Interviewer: The target is a TlpA family protein disulfide reductase from Sphingomonadaceae: MAAPSSAANAGESASTGETAGSPDRSHKGSLLPDLTFHDGSGKVLRTAELKGKPVLINLWATWCGPCVAEMPKLDALAAKGAIRVVTISQDSGAAEKVAAFLKARSVKNLEPWLDPEGTAAGQWQVSTLPASIYYDANGREIWRMNGGMDWTGAQATQLLAEQ

The starting minibinder is: MPERIYSNIIRLPDGSRLRIEVFRYKDEDGEYRYLLKIYKRRGRKIIRVYGYNLPFFADDYEEVLKEVKQIVRFVIAQQ

Co-folded model of the target and the binder:
């Protein structure tokens, strides 16, 4: 019996961003929550520090097939530097395993920020992965996306140019 | 051959159930790998199956169970 790859969000999935037809704008204007993340190496990210530049928040996990499939394009997006890309792992295991996972996949521009208790995912009301939430430079939500996306494609370029 | 190392049943409000199974096996390099299977059932009928390959090099049982609990939480939230 093969793992389901469809609407469940919890299994192996064929969805890798090509199914993201419309962003969810129902939270537009909401403030970036005041949260603190650790990467397991002593680095700390406070979301208050993300203001001043647009930021794409991406919730993912090593066990999430669609998350992993989109990671190279997220990494490429982060490398360009026009917006800040912050990926936050929902893995509950040791931080070094998430970091090693990224290293094994040659991910160079994304940090292994951790939400091991799911507290931040809960505050964002995120129940499916991957999930992406886009904030303007003032920390106001513009849209969010449930499911993967081709972050180097024309639709992503258009969405990420929004203010 | 995969070894089942954990199983549990969670009852959902709609009367269906999630049967959770975790399997352990060794890959070609001798490292343990873990596969999580969740079967959504109504009566005797399996109506959905979820499968997850857990992180490489997860050889601590307690750590594996923490990941499993997080994944199950997400599956429940989707019901």
């Amino acid at each position: 019996m093969a793992a389901p790859s469809s609407a469940a969000n919890a299994g192996e999935s064929a969805s890798t961003g090509e199914t993201a037809g419309s962003p969810d704008r129902s939270h537009k204007g909401s403030l970036l929550p005041d949260l603190t993340f650790h990467d397991g190496s002593g680095k700390v990210l406070r979301t208050a520090e993300l203001k001043g530049k647009p930021v794409l928040i991406n919730l993912w996990a090593t066990w999430c097939g669609p998350c992993v499939a989109e990671m190279p394009k997220l990494d490429a997006l982060a490398a360009k530097g026009a917006i800040r890309v912050v990926t936050i792992s929902q893995d509950s295991g040791a931080a070094e395993k998430v970091a090693a996972f990224l290293k094994a996949r040659s991910v160079k521009n994304l940090e292994p920020w951790l939400d091991p208790e799911g507290t931040a995912a809960g505050q964002w009301q995120v129940s499916t992965l991957p999930a992406s939430i886009y904030y303007d430079a003032n920390g106001r939500e513009i849209w969010r996306m449930n499911g993967g996306m081709d972050w180097t494609g024309a639709q992503a370029t258009q969405l990420l140019a929004e203010q | 051959m995969p070894e089942r190392i954990y199983s549990n049943i969670i009852r959902l409000p709609d009367g269906s159930r999630l049967r959770i199974e975790v399997f352990r096996y060794k890959d070609e390099d001798g490292e343990y790998r873990y596969l999580l299977k969740i079967y959504k059932r109504r009566g005797r009928k399996i109506i959905r199956v979820y499968g997850y390959n857990l992180p490489f090099f997860a050889d601590d049982y307690e750590e594996v169970l923490k990941e499993v609990k997080q994944i199950v939480r997400f599956v429940i939230a989707q019901q």

Designer: Every structure and outcome here is a computed prediction, not a measurement.

Interviewer: What do E63M and F74S do in the binder's helix?

Designer: The start has no reliable placement on the target, so the old contacts are unknown. Predicted affinity falls. The variant cannot be placed either, leaving the cause unclear, and the start remains the reference.

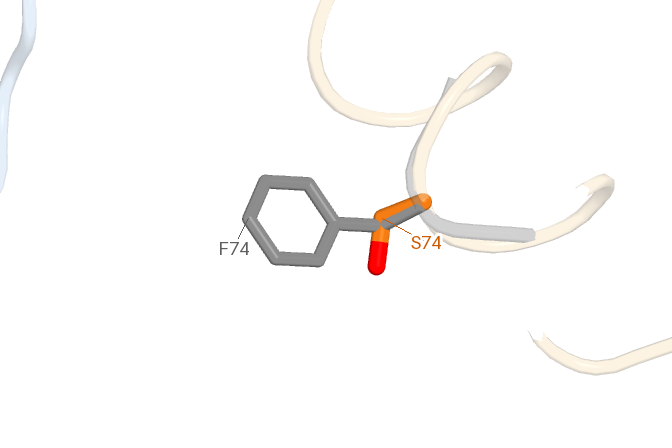
F74S, with the old binder overlaid on the new pose, old side chain gray and new orange; target residues, otherwise blue, are too distant to appear. Throughout, dashed lines are the polar contacts of just the one model drawn; the discussion ignores those that don't recur across predictions.

Interviewer: And Q70M, in the same helix?

Designer: Q70 has no assignable partners. Computed binding goes up sharply, making this the reference. M70 rests against target S92, E117 and G118, and its flexible, nonpolar chain probably fits these loops better than a polar amide.

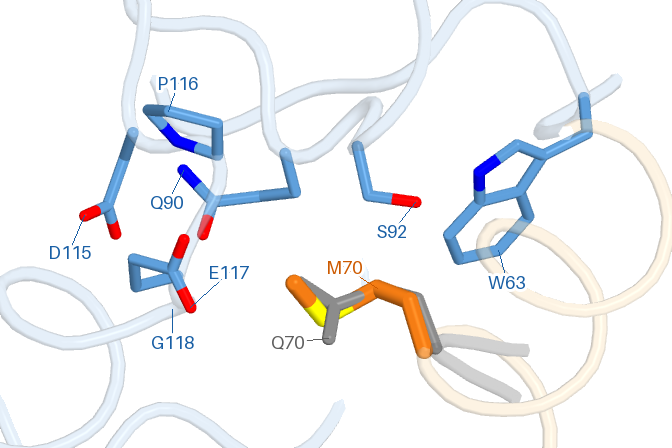
Q70M beside target S92, E117 and G118.

Interviewer: What about E67V with F74V?

Designer: Binder E67 hydrogen-bonds to target W63 and S92, close to the similarly charged D91. Binder F74 lies against target W63, Q90, S127 and L129. The pair is expected to reduce affinity greatly. No dependable pose remains; valines may be too short, and they suit helices poorly.

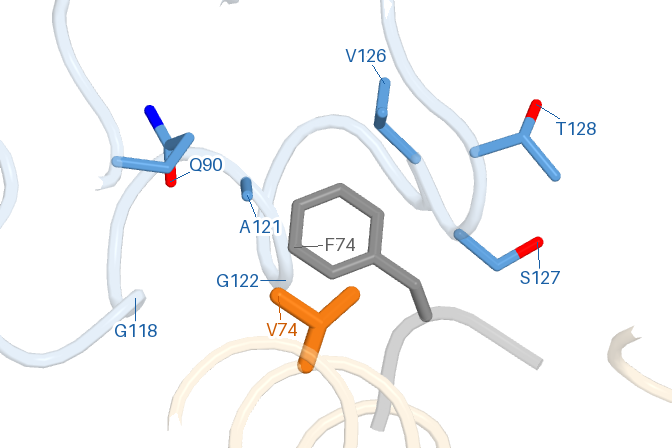
F74V near target Q90, A121 and S127.

Interviewer: Suppose F74H comes with F56D?

Designer: Besides the helix's ring, this replaces a binder loop residue touching target K97. Predicted affinity falls steeply, and placement becomes uncertain. Both changes add polarity where hydrophobic contact may be needed.

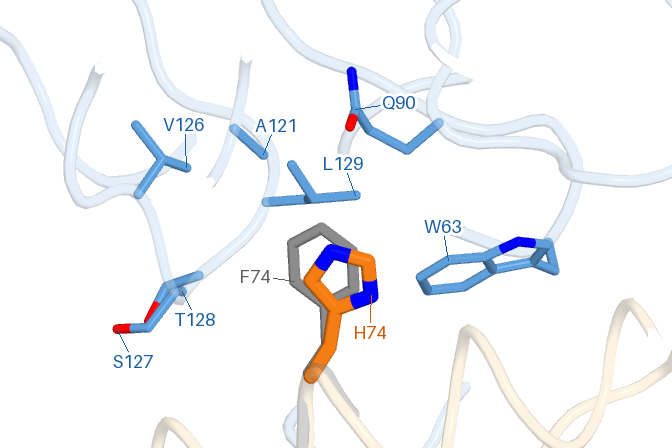
F74H, overlaid on the earlier pose, with target W63, Q90 and L129.

Interviewer: How do R48T and E63T fare?

Designer: R48, on a binder strand, grazes target S13, while binder E63 skims target A94 and K97. The variant is inferior by the score. The threonines brush target G11 and G93 respectively, and such faint contacts explain little.

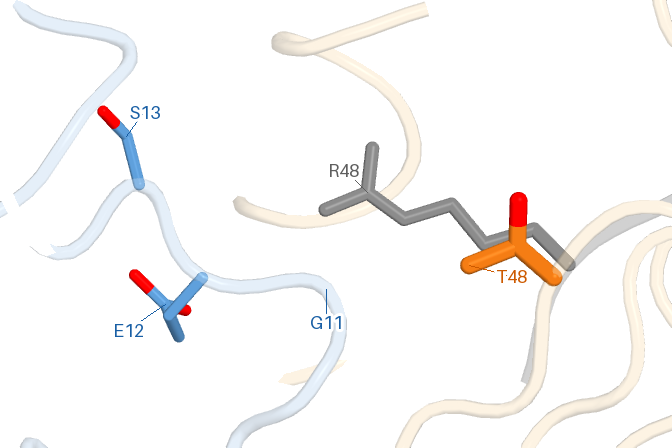
R48T near target G11, E12 and S13.

Interviewer: What happens with E67Q and I71L?

Designer: Both original helix residues contact target W63. This round is predicted to weaken binding severely, with no trustworthy pose. Either the lost charge or the altered branching beside the tryptophan could be responsible.

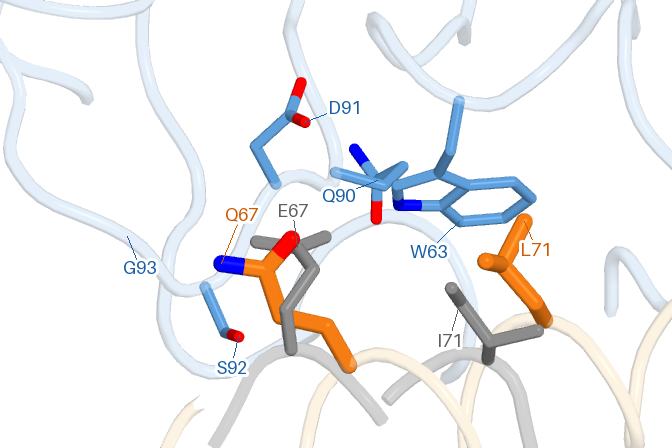
E67Q and I71L with target W63, D91 and S92.

Interviewer: And E63Q with R73A?

Designer: Binder E63 makes only glancing contact, while R73, further along the helix, hydrogen-bonds to the backbone of target E117. Computed binding goes down. Neither replacement holds a contact, and binder M70 loses target S92. Alanine may be too small to support nearby packing, though its effect isn't isolated.

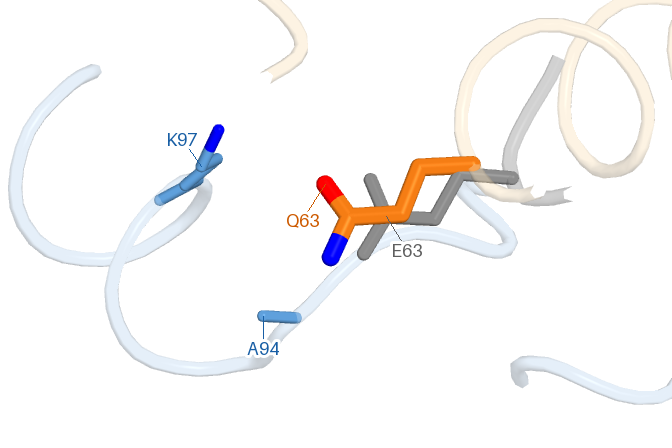
E63Q near target A94 and K97.

Interviewer: What comes of F56Y and Q78I?

Designer: Binder F56 leans on target K97, and Q78, at the helix's end, hydrogen-bonds to the backbone of target S127. Predicted affinity falls a long way, and the binder has no clear position. Isoleucine's side chain cannot make that bond, but tyrosine's added hydroxyl might also interfere.

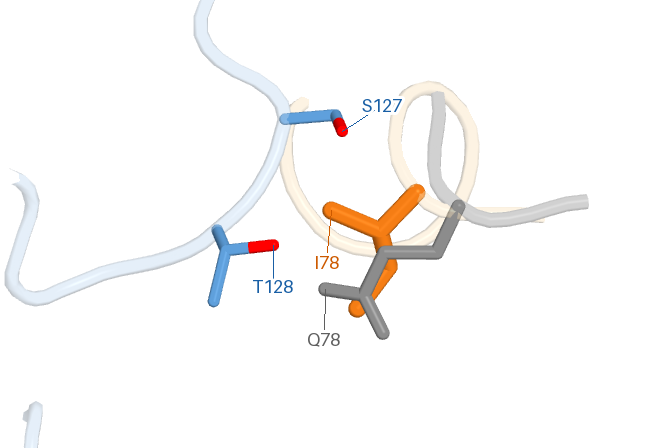
Q78I beside target S127 and T128.

Interviewer: How about pairing E67Q with P55E?

Designer: P55, in the binder's loop, sits against target T62 and W63, while E67 bonds to target W63 and S92. These changes are expected to reduce affinity. In a shifted pose, Q67 still bonds to S92, but E55 hardly reaches the proline's partners. Binder Y52, M70 and Q78 lose contacts, and binder D59 approaches target E96. Looser packing and charge repulsion are plausible causes.

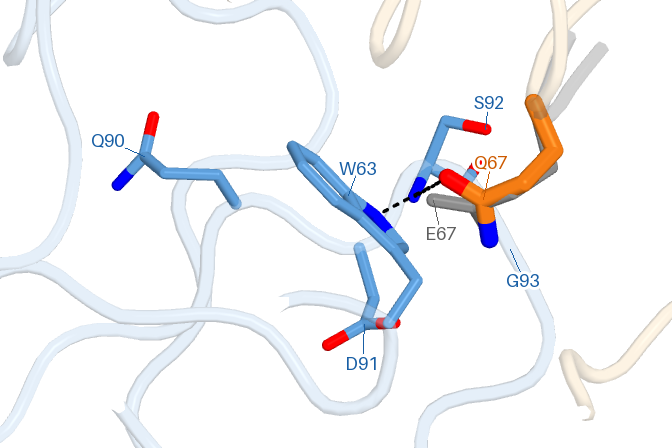
E67Q with target W63, D91 and S92.

Interviewer: What does I71F do alone?

Designer: Binder I71 nestles against target W63. The variant is far inferior by the score and cannot be placed reliably. The ring probably crowds a space that suits isoleucine.

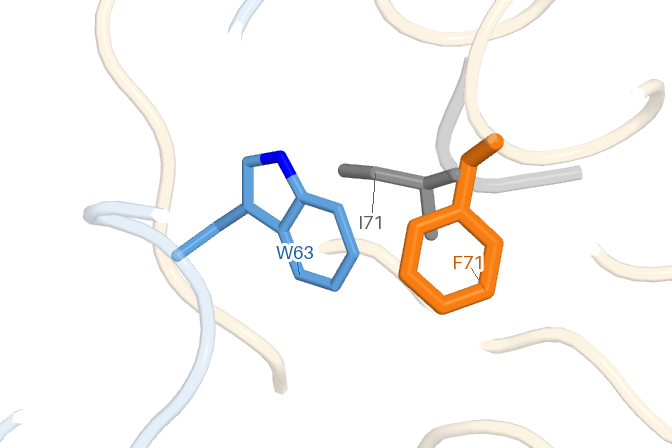
I71F beside target W63.

Interviewer: And N53L with F74L?

Designer: N53, on a binder strand, just reaches target W63, while F74 spans the target patch from W63 to L129. Computed binding goes down heavily, leaving the pose unresolved. Leucine is hydrophobic, so the ring's size and flatness may matter too, although N53L could contribute.

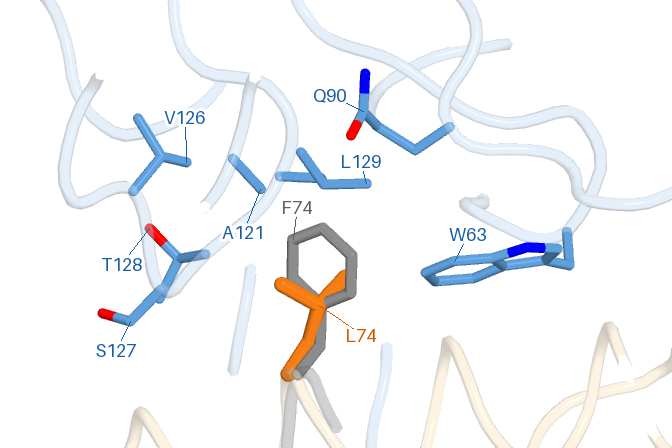
F74L among target W63, Q90, S127 and L129.

Interviewer: What about G51T with E67D?

Designer: G51, on that strand, shares a backbone hydrogen bond with target A10; E67 bonds to target W63 and S92. The pair is predicted to strengthen binding and joins Q70M in the reference. The pose shifts, and T51 has no lasting partner. D67 bonds to the backbones of target S92 and G93 and forms a salt bridge with target K97. Binder E63 gains a bond to target A94's backbone, while binder K66 loses one to S92. The shorter acid may fit this loop better, but neither change appears alone.

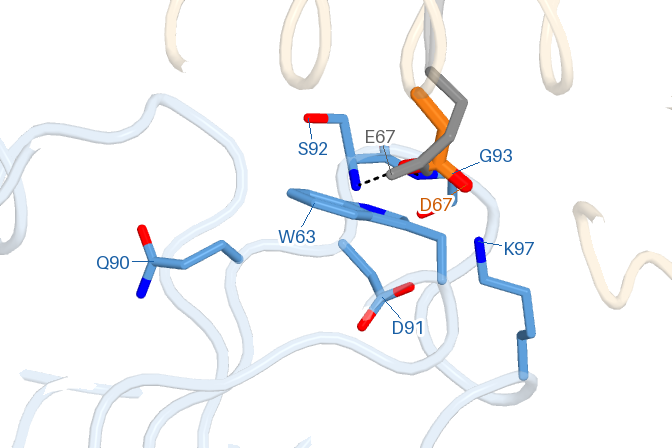
E67D with target W63, S92, G93 and K97.

Interviewer: How does R73Y compare?

Designer: Binder R73 still bonds to target E117's backbone. Predicted affinity falls. Tyrosine only skims target A121, G122 and V126, the binder moves, and its D67 loses the bond to target G93. The rigid ring may nudge the helix out of place.

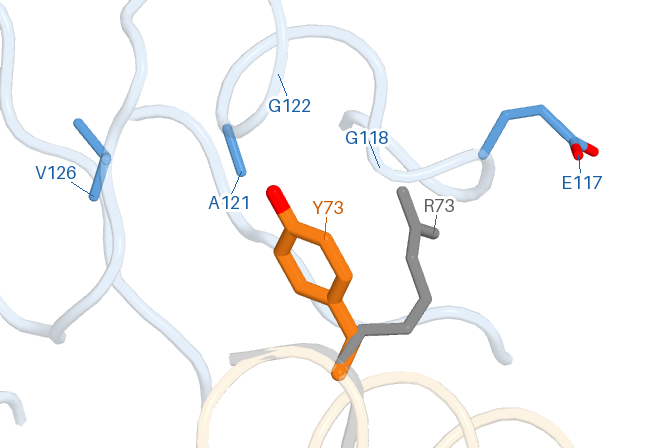
R73Y near target E117, A121, G122 and V126.

Interviewer: And E63M with D67F?

Designer: Both binder acids bond to the target's backbone between S92 and A94, and D67 pairs with target K97. This is expected to reduce affinity drastically. No credible pose emerges, perhaps because nonpolar side chains cannot replace those bonds.

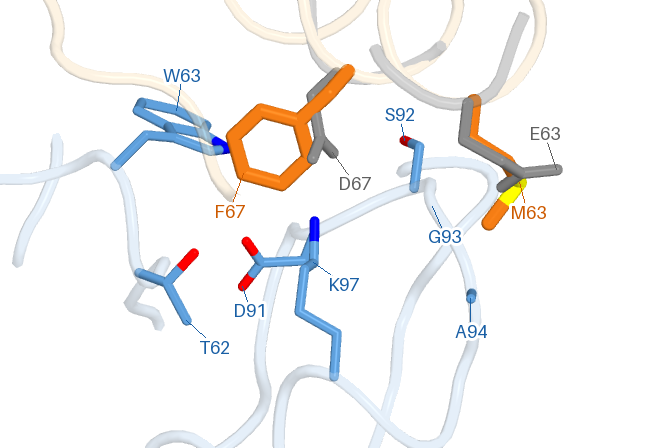
D67F and E63M, overlaid on the earlier pose, with target S92, G93, A94 and K97.

Interviewer: What follows from L54V with R73M?

Designer: L54, in the binder's loop, grazes target W63, and R73 holds its bond to target E117. Predicted affinity rises, so both changes enter the reference. Neither new residue keeps a contact, but the pose shifts and binder F57 settles against target E96 and A100. The benefit may be indirect, and the arginine's bond appears dispensable.

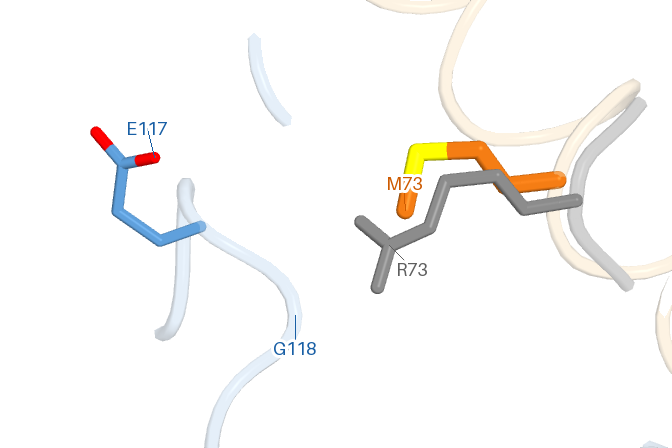
R73M near target E117 and G118.

Interviewer: Which design is best overall?

Designer: The one carrying G51T, L54V, E67D, Q70M and R73M, far superior to the start by the score: MPERIYSNIIRLPDGSRLRIEVFRYKDEDGEYRYLLKIYKRRGRKIIRVYTYNVPFFADDYEEVLKDVKMIVMFVIAQQ

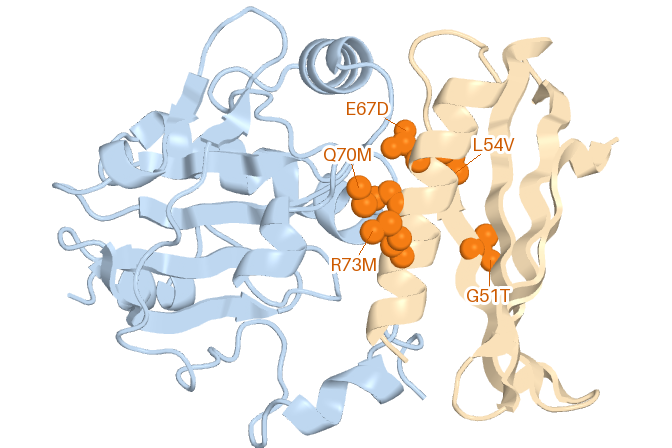
The final complex, target pale blue and binder pale orange, with side chains that differ from the start as orange spheres.

Interviewer: So what does this target want from a binder?

Designer: The predictions favor closely fitted hydrophobic groups around target W63, supplied by binder Y52, P55, I71 and F74. Methionine at binder position 70, against target S92, E117 and G118, gives the clearest single gain, and binder F57 adds an aromatic contact with a target helix.

They also favor polar side chains that reach the target's loop backbones: acids at binder positions 63 and 67, with aspartate at 67 also meeting target K97, and glutamine at 78 for target S127.

They disfavor phenylalanine at binder position 71 and tyrosine at 73. Every variant that replaces F74 or removes the acid at 63 or 67 also fares worse, though always alongside another change, so the case for keeping those is less direct.